# Redesigning a nanobody against a Sphingomonas JAB domain protein

The target is a JAB domain-containing protein from Sphingomonas.

Target sequence: MGSLSVEQIRVMYLDSSYRLIKDQVVASGTRWKVRVEIHKILRKCILFDASAIIIAHNHPSSRWKPTPHDIESTRILAEASRLLSIEFVDHWIVTESGALSMRAAGLL

Starting nanobody, numbered sequentially rather than by an antibody scheme: QVQLVESGGGSVQAGGSLRLSCAASGNTSSILSMGWFRQAPGKEREGVAALTTFSGSTYYADSVKGRFTVSLDNAKNTVYLQMNSLKPEDTALYYCAASDRYLGGGVFRPSSWDYWGQGTQVTVSA

A model of the two together, with the target as the first chain:
């Protein structure tokens, strides 16, 4: 987790009982563009028969605060998921020093 | 299937420390949650500490916050419970648990956990 040398955004696809179906890196480096990737993420929900998703955002440094871009991108994906009856569970920001749930922080 | 084996239990005087270990084996790649429960005689099984494997986020019962630390060694599929400043009321049979579900805020509901160890006894004398 803290051993990653670059920032990664991962999607965890879950079934209706929140069991892990698939864990995929969707962005590596700094610029996740959700509007470019949203159709791929949601298409895979259909392919995997997933009912829910979690976003995990790994930072290689101790910086854990989401940027305005992280917040906006998360809200866009959450809205699109909701419209398709796919539960957007949370976006976790993970660093070597700890983890932040965006839902618990009131950012969703 | 997942098998869980606890170790590290024993007897200690109040104020002492113990470290419990729980090694997971079998089909462990899907485990999303690991944690510790305890049951004292005549009482219901209660959650003690838990974590989410991919984030490392931890959860603690109020009665153990600041005294107990849960941690995970992903390479060994082993979860630990470091118990400091032990009190006689911590005396219980301690169970390791694991789940291949994301549990979020429901980590201390025993019915949400798929796999259980046989337990290790912790006894704290005054």

Every structure and outcome here is computed, and none rests on measurement.

## 1. Ser57Asn

Ser57, in the binder's CDR2 loop, rests against target Trp92. With Ser57Asn installed, the binder is predicted to be about equivalent, so the starting sequence remains the working design. Asparagine touches the same tryptophan, suggesting that a somewhat larger polar group fits here but adds little.

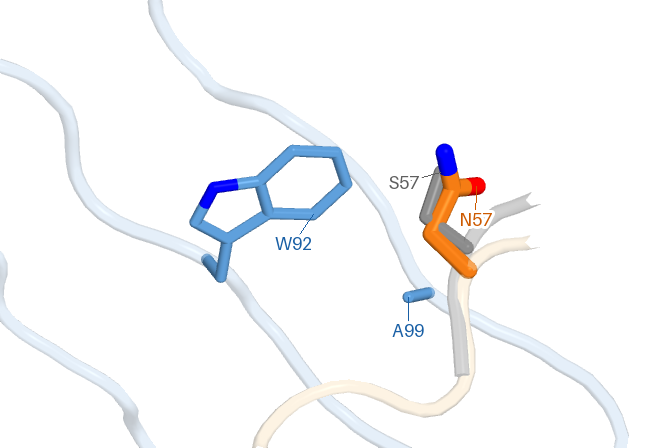
Ser57Asn beside target Trp92 and Ala99, with the old side chain gray, the new one orange and target residues blue. In every panel, a dashed line is a polar contact in that particular model; the description keeps to bonds found in a majority of the models.

## 2. Asp100Arg

Asp100, in CDR3, lies against target Arg19 and forms a salt bridge with it. Asp100Arg likely makes the binder neither tighter nor looser, and it is not kept. The new arginine still touches Arg19, without the bridge. Since even a charge reversal is tolerated, this ion pair probably contributes little overall.

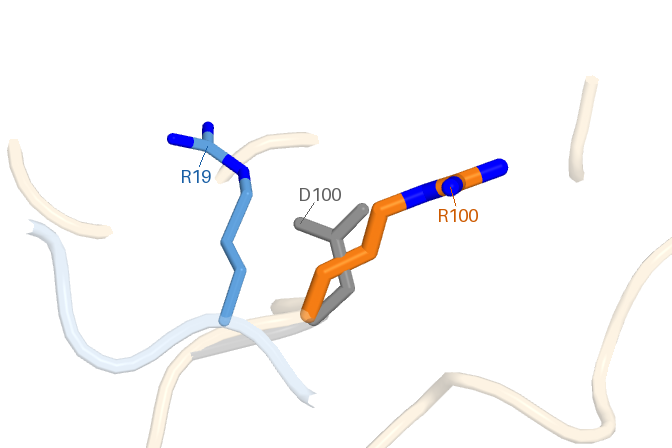
Asp100Arg with target Arg19.

## 3. Asp114Trp

Further along CDR3, Asp114 also forms a salt bridge with target Arg19. For Asp114Trp, the predicted binding verdict is unfavorable, and aspartate stays. Tryptophan finds no lasting contact, and the binder's Arg101 loses touch with target Ser17 and Arg19. Asp114 may help organize this positively charged corner, which a bulky neutral ring cannot do.

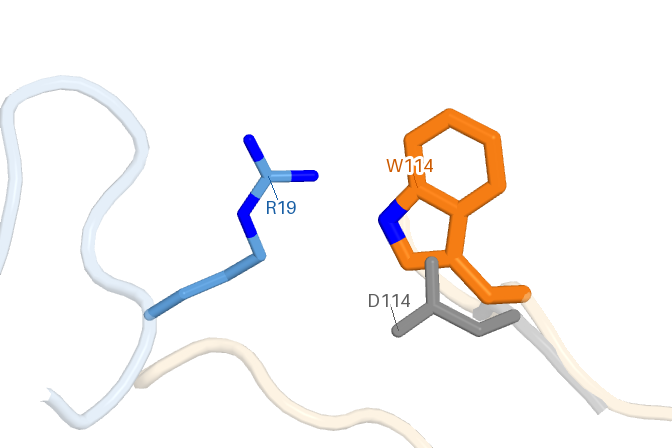
Asp114Trp with target Arg19.

## 4. Tyr102Ser + Asp114Glu

Tyr102 in CDR3 sits against target Ile54 and Val89, hydrogen-bonds to Trp92, and makes a backbone-to-backbone hydrogen bond with Tyr18. Asp114 pairs with target Arg19. In this variant, the binder's modelled hold is far weaker, and both changes are dropped.

No reliable bound arrangement emerges. Losing the tyrosine ring is a plausible cause, since serine cannot cover the same hydrophobic surface, but the longer acid at 114 may share the blame.

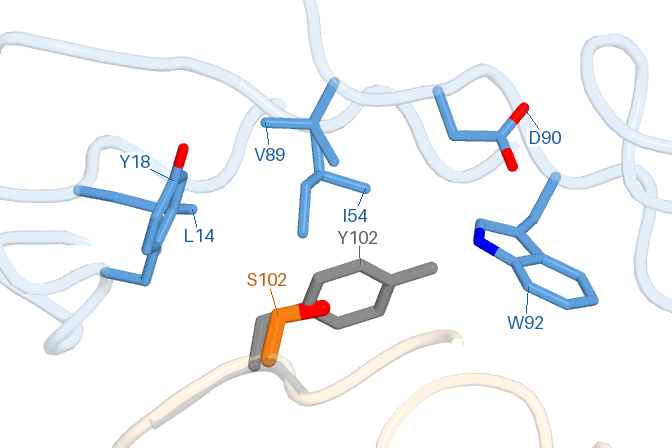
Tyr102Ser among target Leu14, Tyr18, Ile54, Val89, Asp90 and Trp92.

## 5. Ser55Phe + Arg101Gly

Ser55 in CDR2 touches target Trp92. Arg101 in CDR3 lies along target Ser17, Tyr18 and Arg19, despite sharing Arg19's positive charge. The variant is likely to bind far less avidly than the working design and is set aside.

Its position on the target is uncertain. Phenylalanine could crowd Trp92, while glycine removes a long side chain and makes CDR3 more flexible. Either could be responsible.

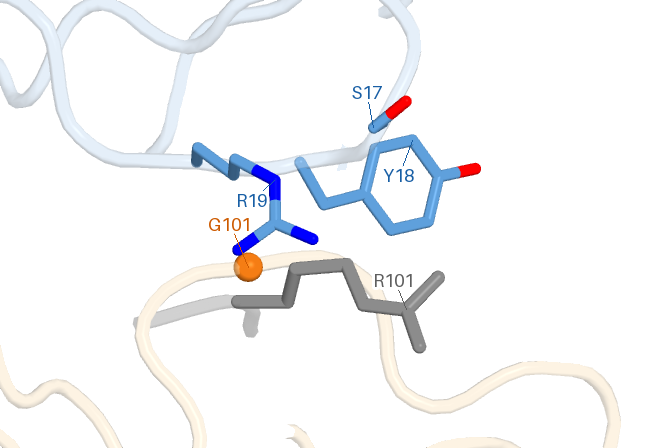
Arg101Gly, overlaid on the working design's pose, with target Ser17, Tyr18 and Arg19.

## 6. Phe54Trp + Asp100Tyr

The binder's Phe54, in CDR2, nestles into a hydrophobic patch formed by target Met12, Ile54, Ala56 and Trp92. Asp100 bridges to target Arg19. With both changes installed, the binder is predicted to be inferior, and neither is kept.

Tryptophan reaches the same patch, tyrosine touches Arg19 without a salt bridge, and the binder's Arg101 slips off target Tyr18. The larger rings may disturb the fit, though their effects cannot be separated.

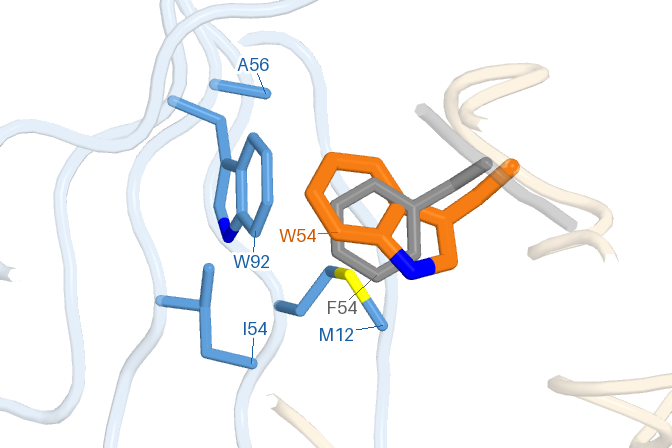
Phe54Trp against target Met12, Ile54, Ala56 and Trp92.

## 7. Ser55Ala

This change removes the hydroxyl from the binder's Ser55, which touches target Trp92. Ser55Ala is expected to leave binding about as tight as before, and serine stays. Alanine keeps the contact, although the binder's Phe54 no longer reaches target Ala56. Neither the hydroxyl nor that Ala56 contact appears essential.

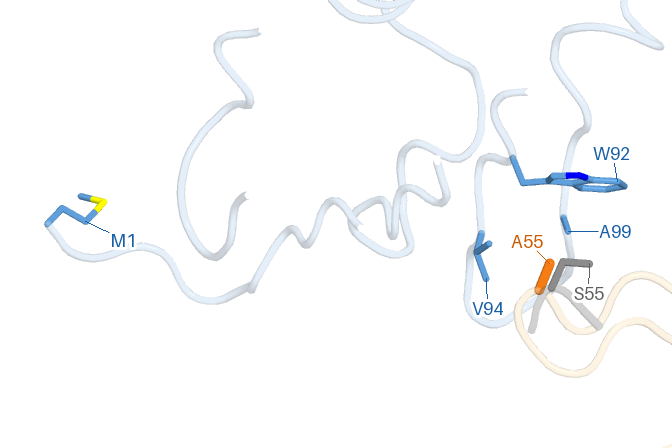
Ser55Ala near target Met1, Trp92, Val94 and Ala99.

## 8. Arg101Leu

The binder's Arg101 runs along the target loop of Ser17, Tyr18 and Arg19. For Arg101Leu, the computed verdict is strongly unfavorable, so arginine remains.

Leucine touches only Tyr18, which the binder's Tyr102 now also leans against. Removing a positive charge next to Arg19 might seem helpful, but arginine's reach and polar tip apparently outweigh any repulsion.

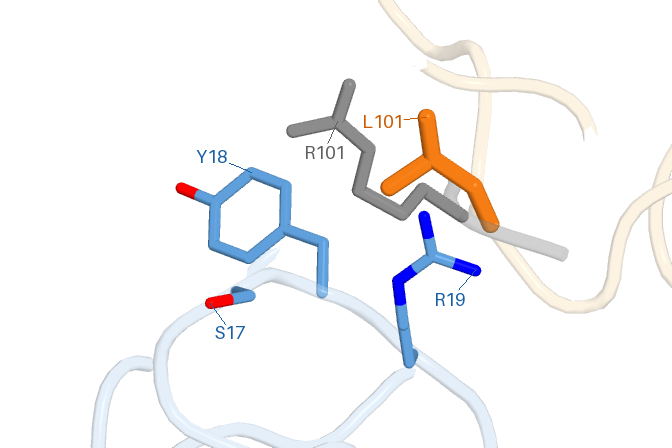
Arg101Leu with target Ser17, Tyr18 and Arg19.

## 9. Tyr59Leu

Tyr59 in CDR2 only grazes target Trp92. In the Tyr59Leu variant, the binder's predicted hold is essentially unchanged, and the change is not adopted. Leucine makes no persistent contact, so the tyrosine's glancing touch is probably worth little.

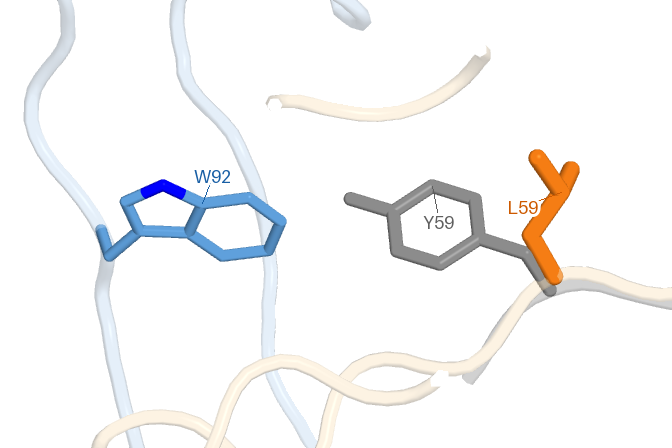
Tyr59Leu near target Trp92.

## 10. Phe54Leu

Here leucine replaces the binder's aromatic ring on the patch of target Met12, Ile54, Ala56 and Trp92. The Phe54Leu variant is likely to bind much less avidly, and phenylalanine stays. The binder cannot be placed with confidence. Hydrophobicity alone seems insufficient, and the patch may favor a flat ring.

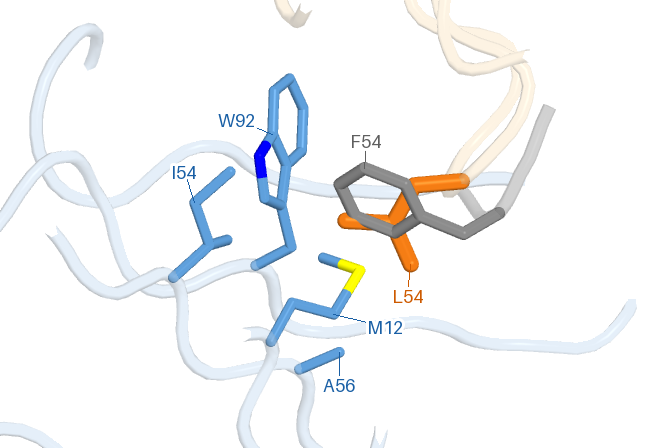
Phe54Leu with target Met12, Ile54, Ala56 and Trp92.

## 11. Arg101Asn

A short, neutral amide replaces the binder's arginine along target Ser17, Tyr18 and Arg19. With Arg101Asn installed, the binder is predicted to be greatly inferior, and the change is discarded.

No dependable pose is found. A polar replacement thus fails to stand in for arginine, as the hydrophobic leucine did, which points to its length, its charged tip or both.

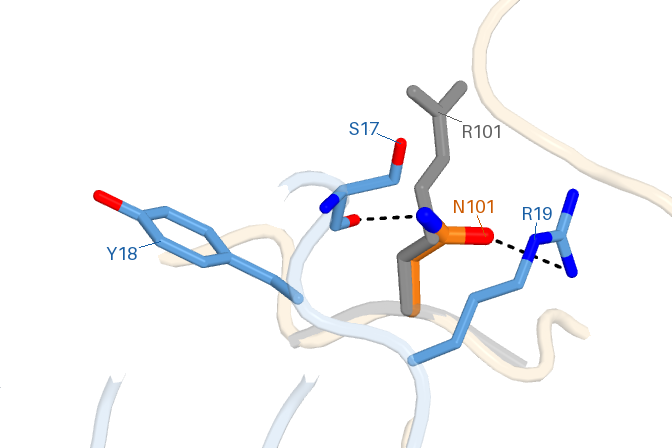
Arg101Asn with target Ser17, Tyr18 and Arg19.

## 12. Phe54Val

Valine puts a small, branched side chain where the binder's Phe54 covers target Met12, Ile54, Ala56 and Trp92. Phe54Val likely makes the binder looser, and it is not kept.

Valine reaches Met12 and Trp92 but misses Ile54 and Ala56, consistent with an underfilled patch. The contacts do not explain why it costs less than the larger leucine.

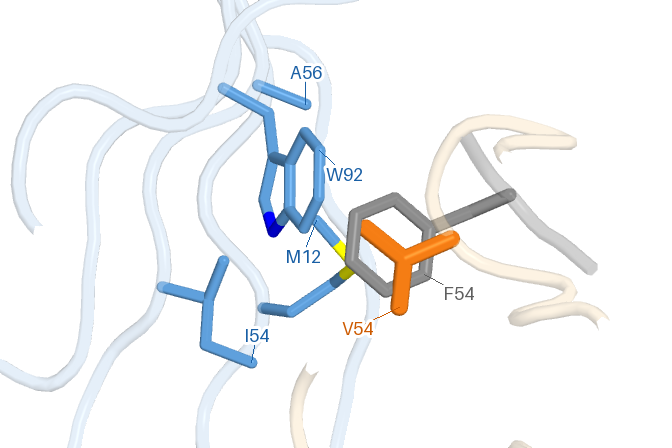
Phe54Val with target Met12, Ile54, Ala56 and Trp92.

## 13. Ser57Ala + Asp100Thr

The binder's Ser57 touches target Trp92, and its Asp100 forms a salt bridge with target Arg19. For this pair, the predicted verdict is favorable, and both changes enter the working design.

Alanine stays against Trp92, threonine hydrogen-bonds to Arg19, and the binder's Arg101 lets go of target Tyr18. A methyl group may suit the tryptophan ring, and a compact hydroxyl side chain may fit beside Arg19 while Asp114 still supplies a negative charge. Neither change is tested alone, so the credit belongs to the pair.

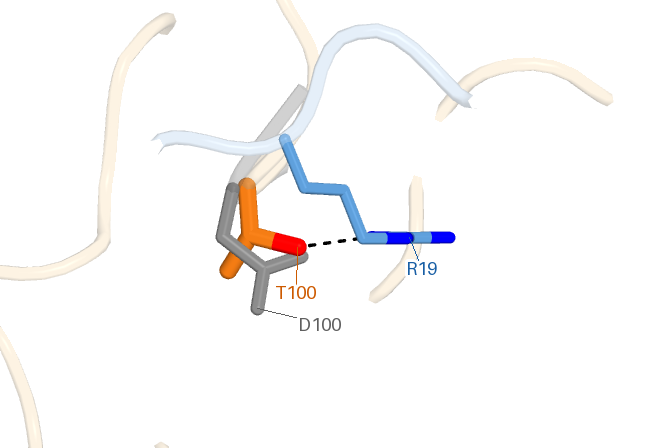
Asp100Thr with target Arg19.

## 14. Leu32Tyr + Asp114Glu

Leu32 in CDR1 meets target Leu20, while the binder's Asp114 pairs with target Arg19. In this variant, the modelled hold is far weaker than the working design's, and both changes are dropped.

Tyrosine still touches Leu20 and glutamate still bridges to Arg19, while the binder's Phe54 loses target Ala56. That loss is harmless with Ser55Ala, so the contacts do not account for the drop. Either larger side chain might strain the fit.

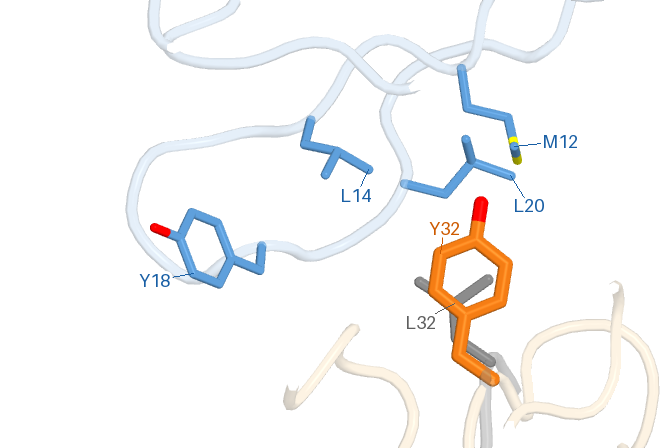
Leu32Tyr among target Met12, Leu14, Tyr18 and Leu20.

## 15. Ser112Ala

Ser112 in CDR3 has no regular contact with the target. The Ser112Ala variant is likely to bind about as well as the working design, which stays as it is. Alanine also sits clear of the target, and the hydroxyl seems dispensable.

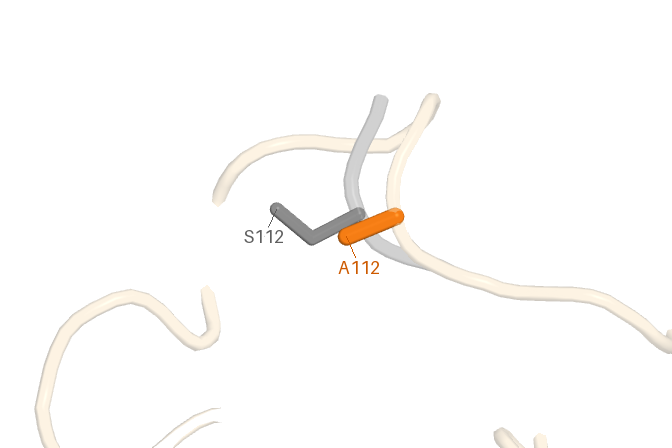
Ser112Ala, with no target residue close enough to draw.

## 16. Ser29Asp + Ala57Glu

Ser29 in CDR1 makes no sustained target contact, whereas the binder's Ala57 rests on target Trp92. With both acids installed, the binder is predicted to be far inferior, and neither is retained.

The complex has no trustworthy pose. Position 57 accepts neutral asparagine, but glutamate may press a longer, charged group against a largely nonpolar ring. An effect of Asp29 on CDR1 cannot be excluded.

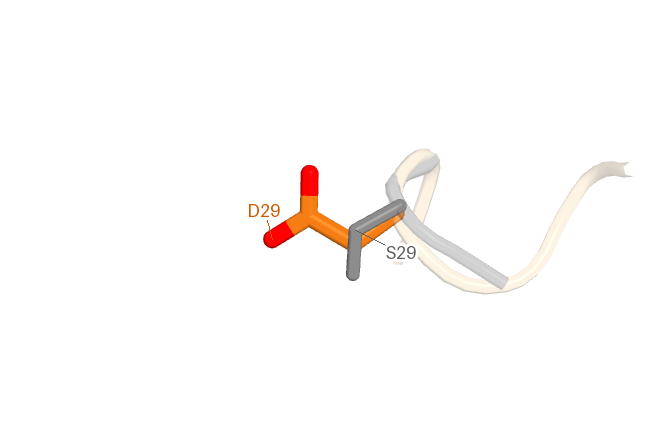
Ser29Asp, overlaid on the working design's pose, with no target residue close enough to draw.

## 17. Thr52Ile

Thr52 in CDR2 does not consistently reach the target. Thr52Ile likely makes the binder tighter, and it joins the working design.

Isoleucine now lies against target Trp92, while the binder's Phe54 gives up target Ala56. Isoleucine keeps threonine's branching but is longer and wholly nonpolar, so it probably extends the hydrophobic cover over the tryptophan. As the only change here, it can take the credit.

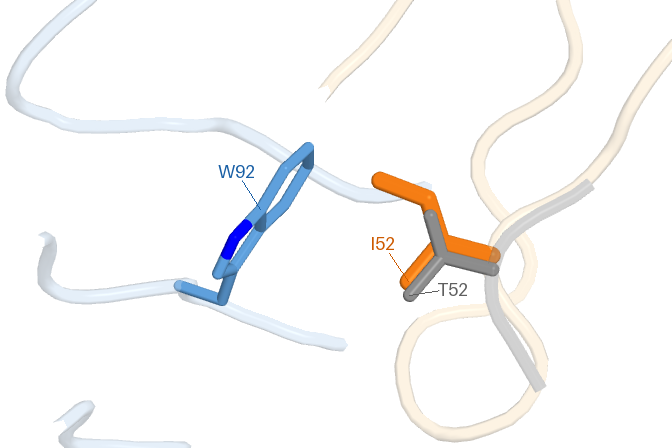
Thr52Ile with target Trp92.

## 18. Gly106Arg + Phe108Leu

Gly106 and Phe108 both lie in CDR3, and neither steadily touches the target. For this pair, the computed verdict is neutral, and the working design is unchanged. Neither new side chain engages the target, which likely explains why such different chemistry matters so little.

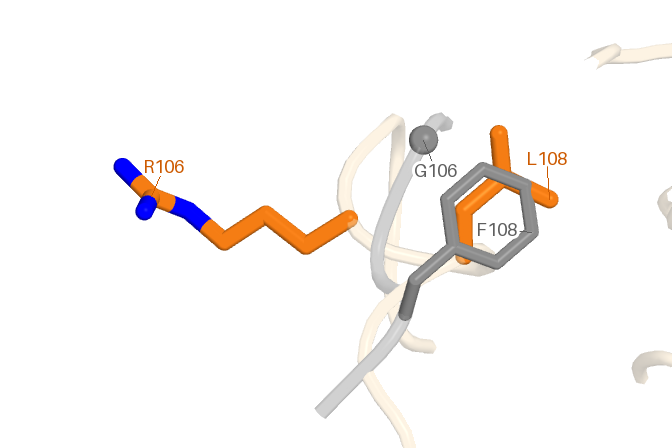
Gly106Arg + Phe108Leu, with no target residue close enough to draw.

## What the target wants

The best design carries Thr52Ile + Ser57Ala + Asp100Thr. It is predicted to bind far better than the starting nanobody, with a confidently modelled interface.

Final sequence: QVQLVESGGGSVQAGGSLRLSCAASGNTSSILSMGWFRQAPGKEREGVAALITFSGATYYADSVKGRFTVSLDNAKNTVYLQMNSLKPEDTALYYCAASTRYLGGGVFRPSSWDYWGQGTQVTVSA

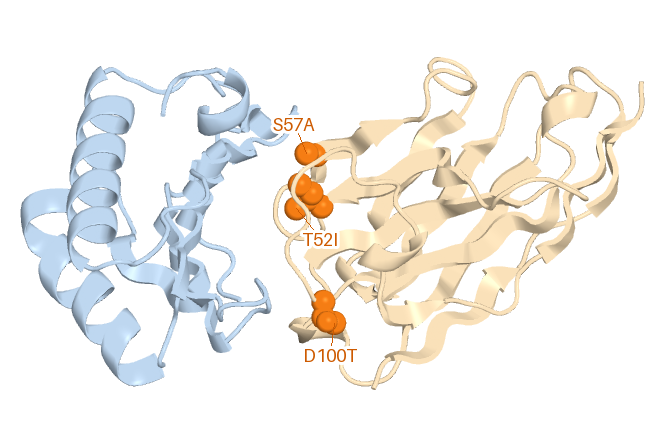
The final complex, with the target pale blue, the binder pale orange and side chains that differ from the start as orange spheres.

On the target's strands, the predictions favor close hydrophobic cover of Trp92 and its neighbors. Binder position 54 does best with phenylalanine, which meets target Met12, Ile54 and Trp92. Isoleucine at 52 adds to that cover, and small neutral residues suit 55 and 57. The binder's Tyr102 appears worth keeping for its ring against target Ile54 and Val89 and its hydrogen bonds to Trp92 and the Tyr18 backbone, although it is never changed alone.

Along the target loop from Ser17 to Leu20, the predictions favor arginine at binder position 101 despite the nearby like charge, and aspartate at 114 to pair with target Arg19. Position 100 needs no acid, and the best design uses threonine's hydrogen bond there. Leucine at 32 supplies a nonpolar partner for target Leu20.

The predictions argue most clearly against leucine or valine at binder position 54, shorter neutral residues at 101, and tryptophan at 114. Larger rings at 32, 54, 55 and 100, serine at 102, glutamate at 57 or 114, and aspartate at 29 are also suspect, but only as parts of paired changes. The changes tried at 59, 106, 108 and 112, on or beyond the interface's edge, offer no predicted gain.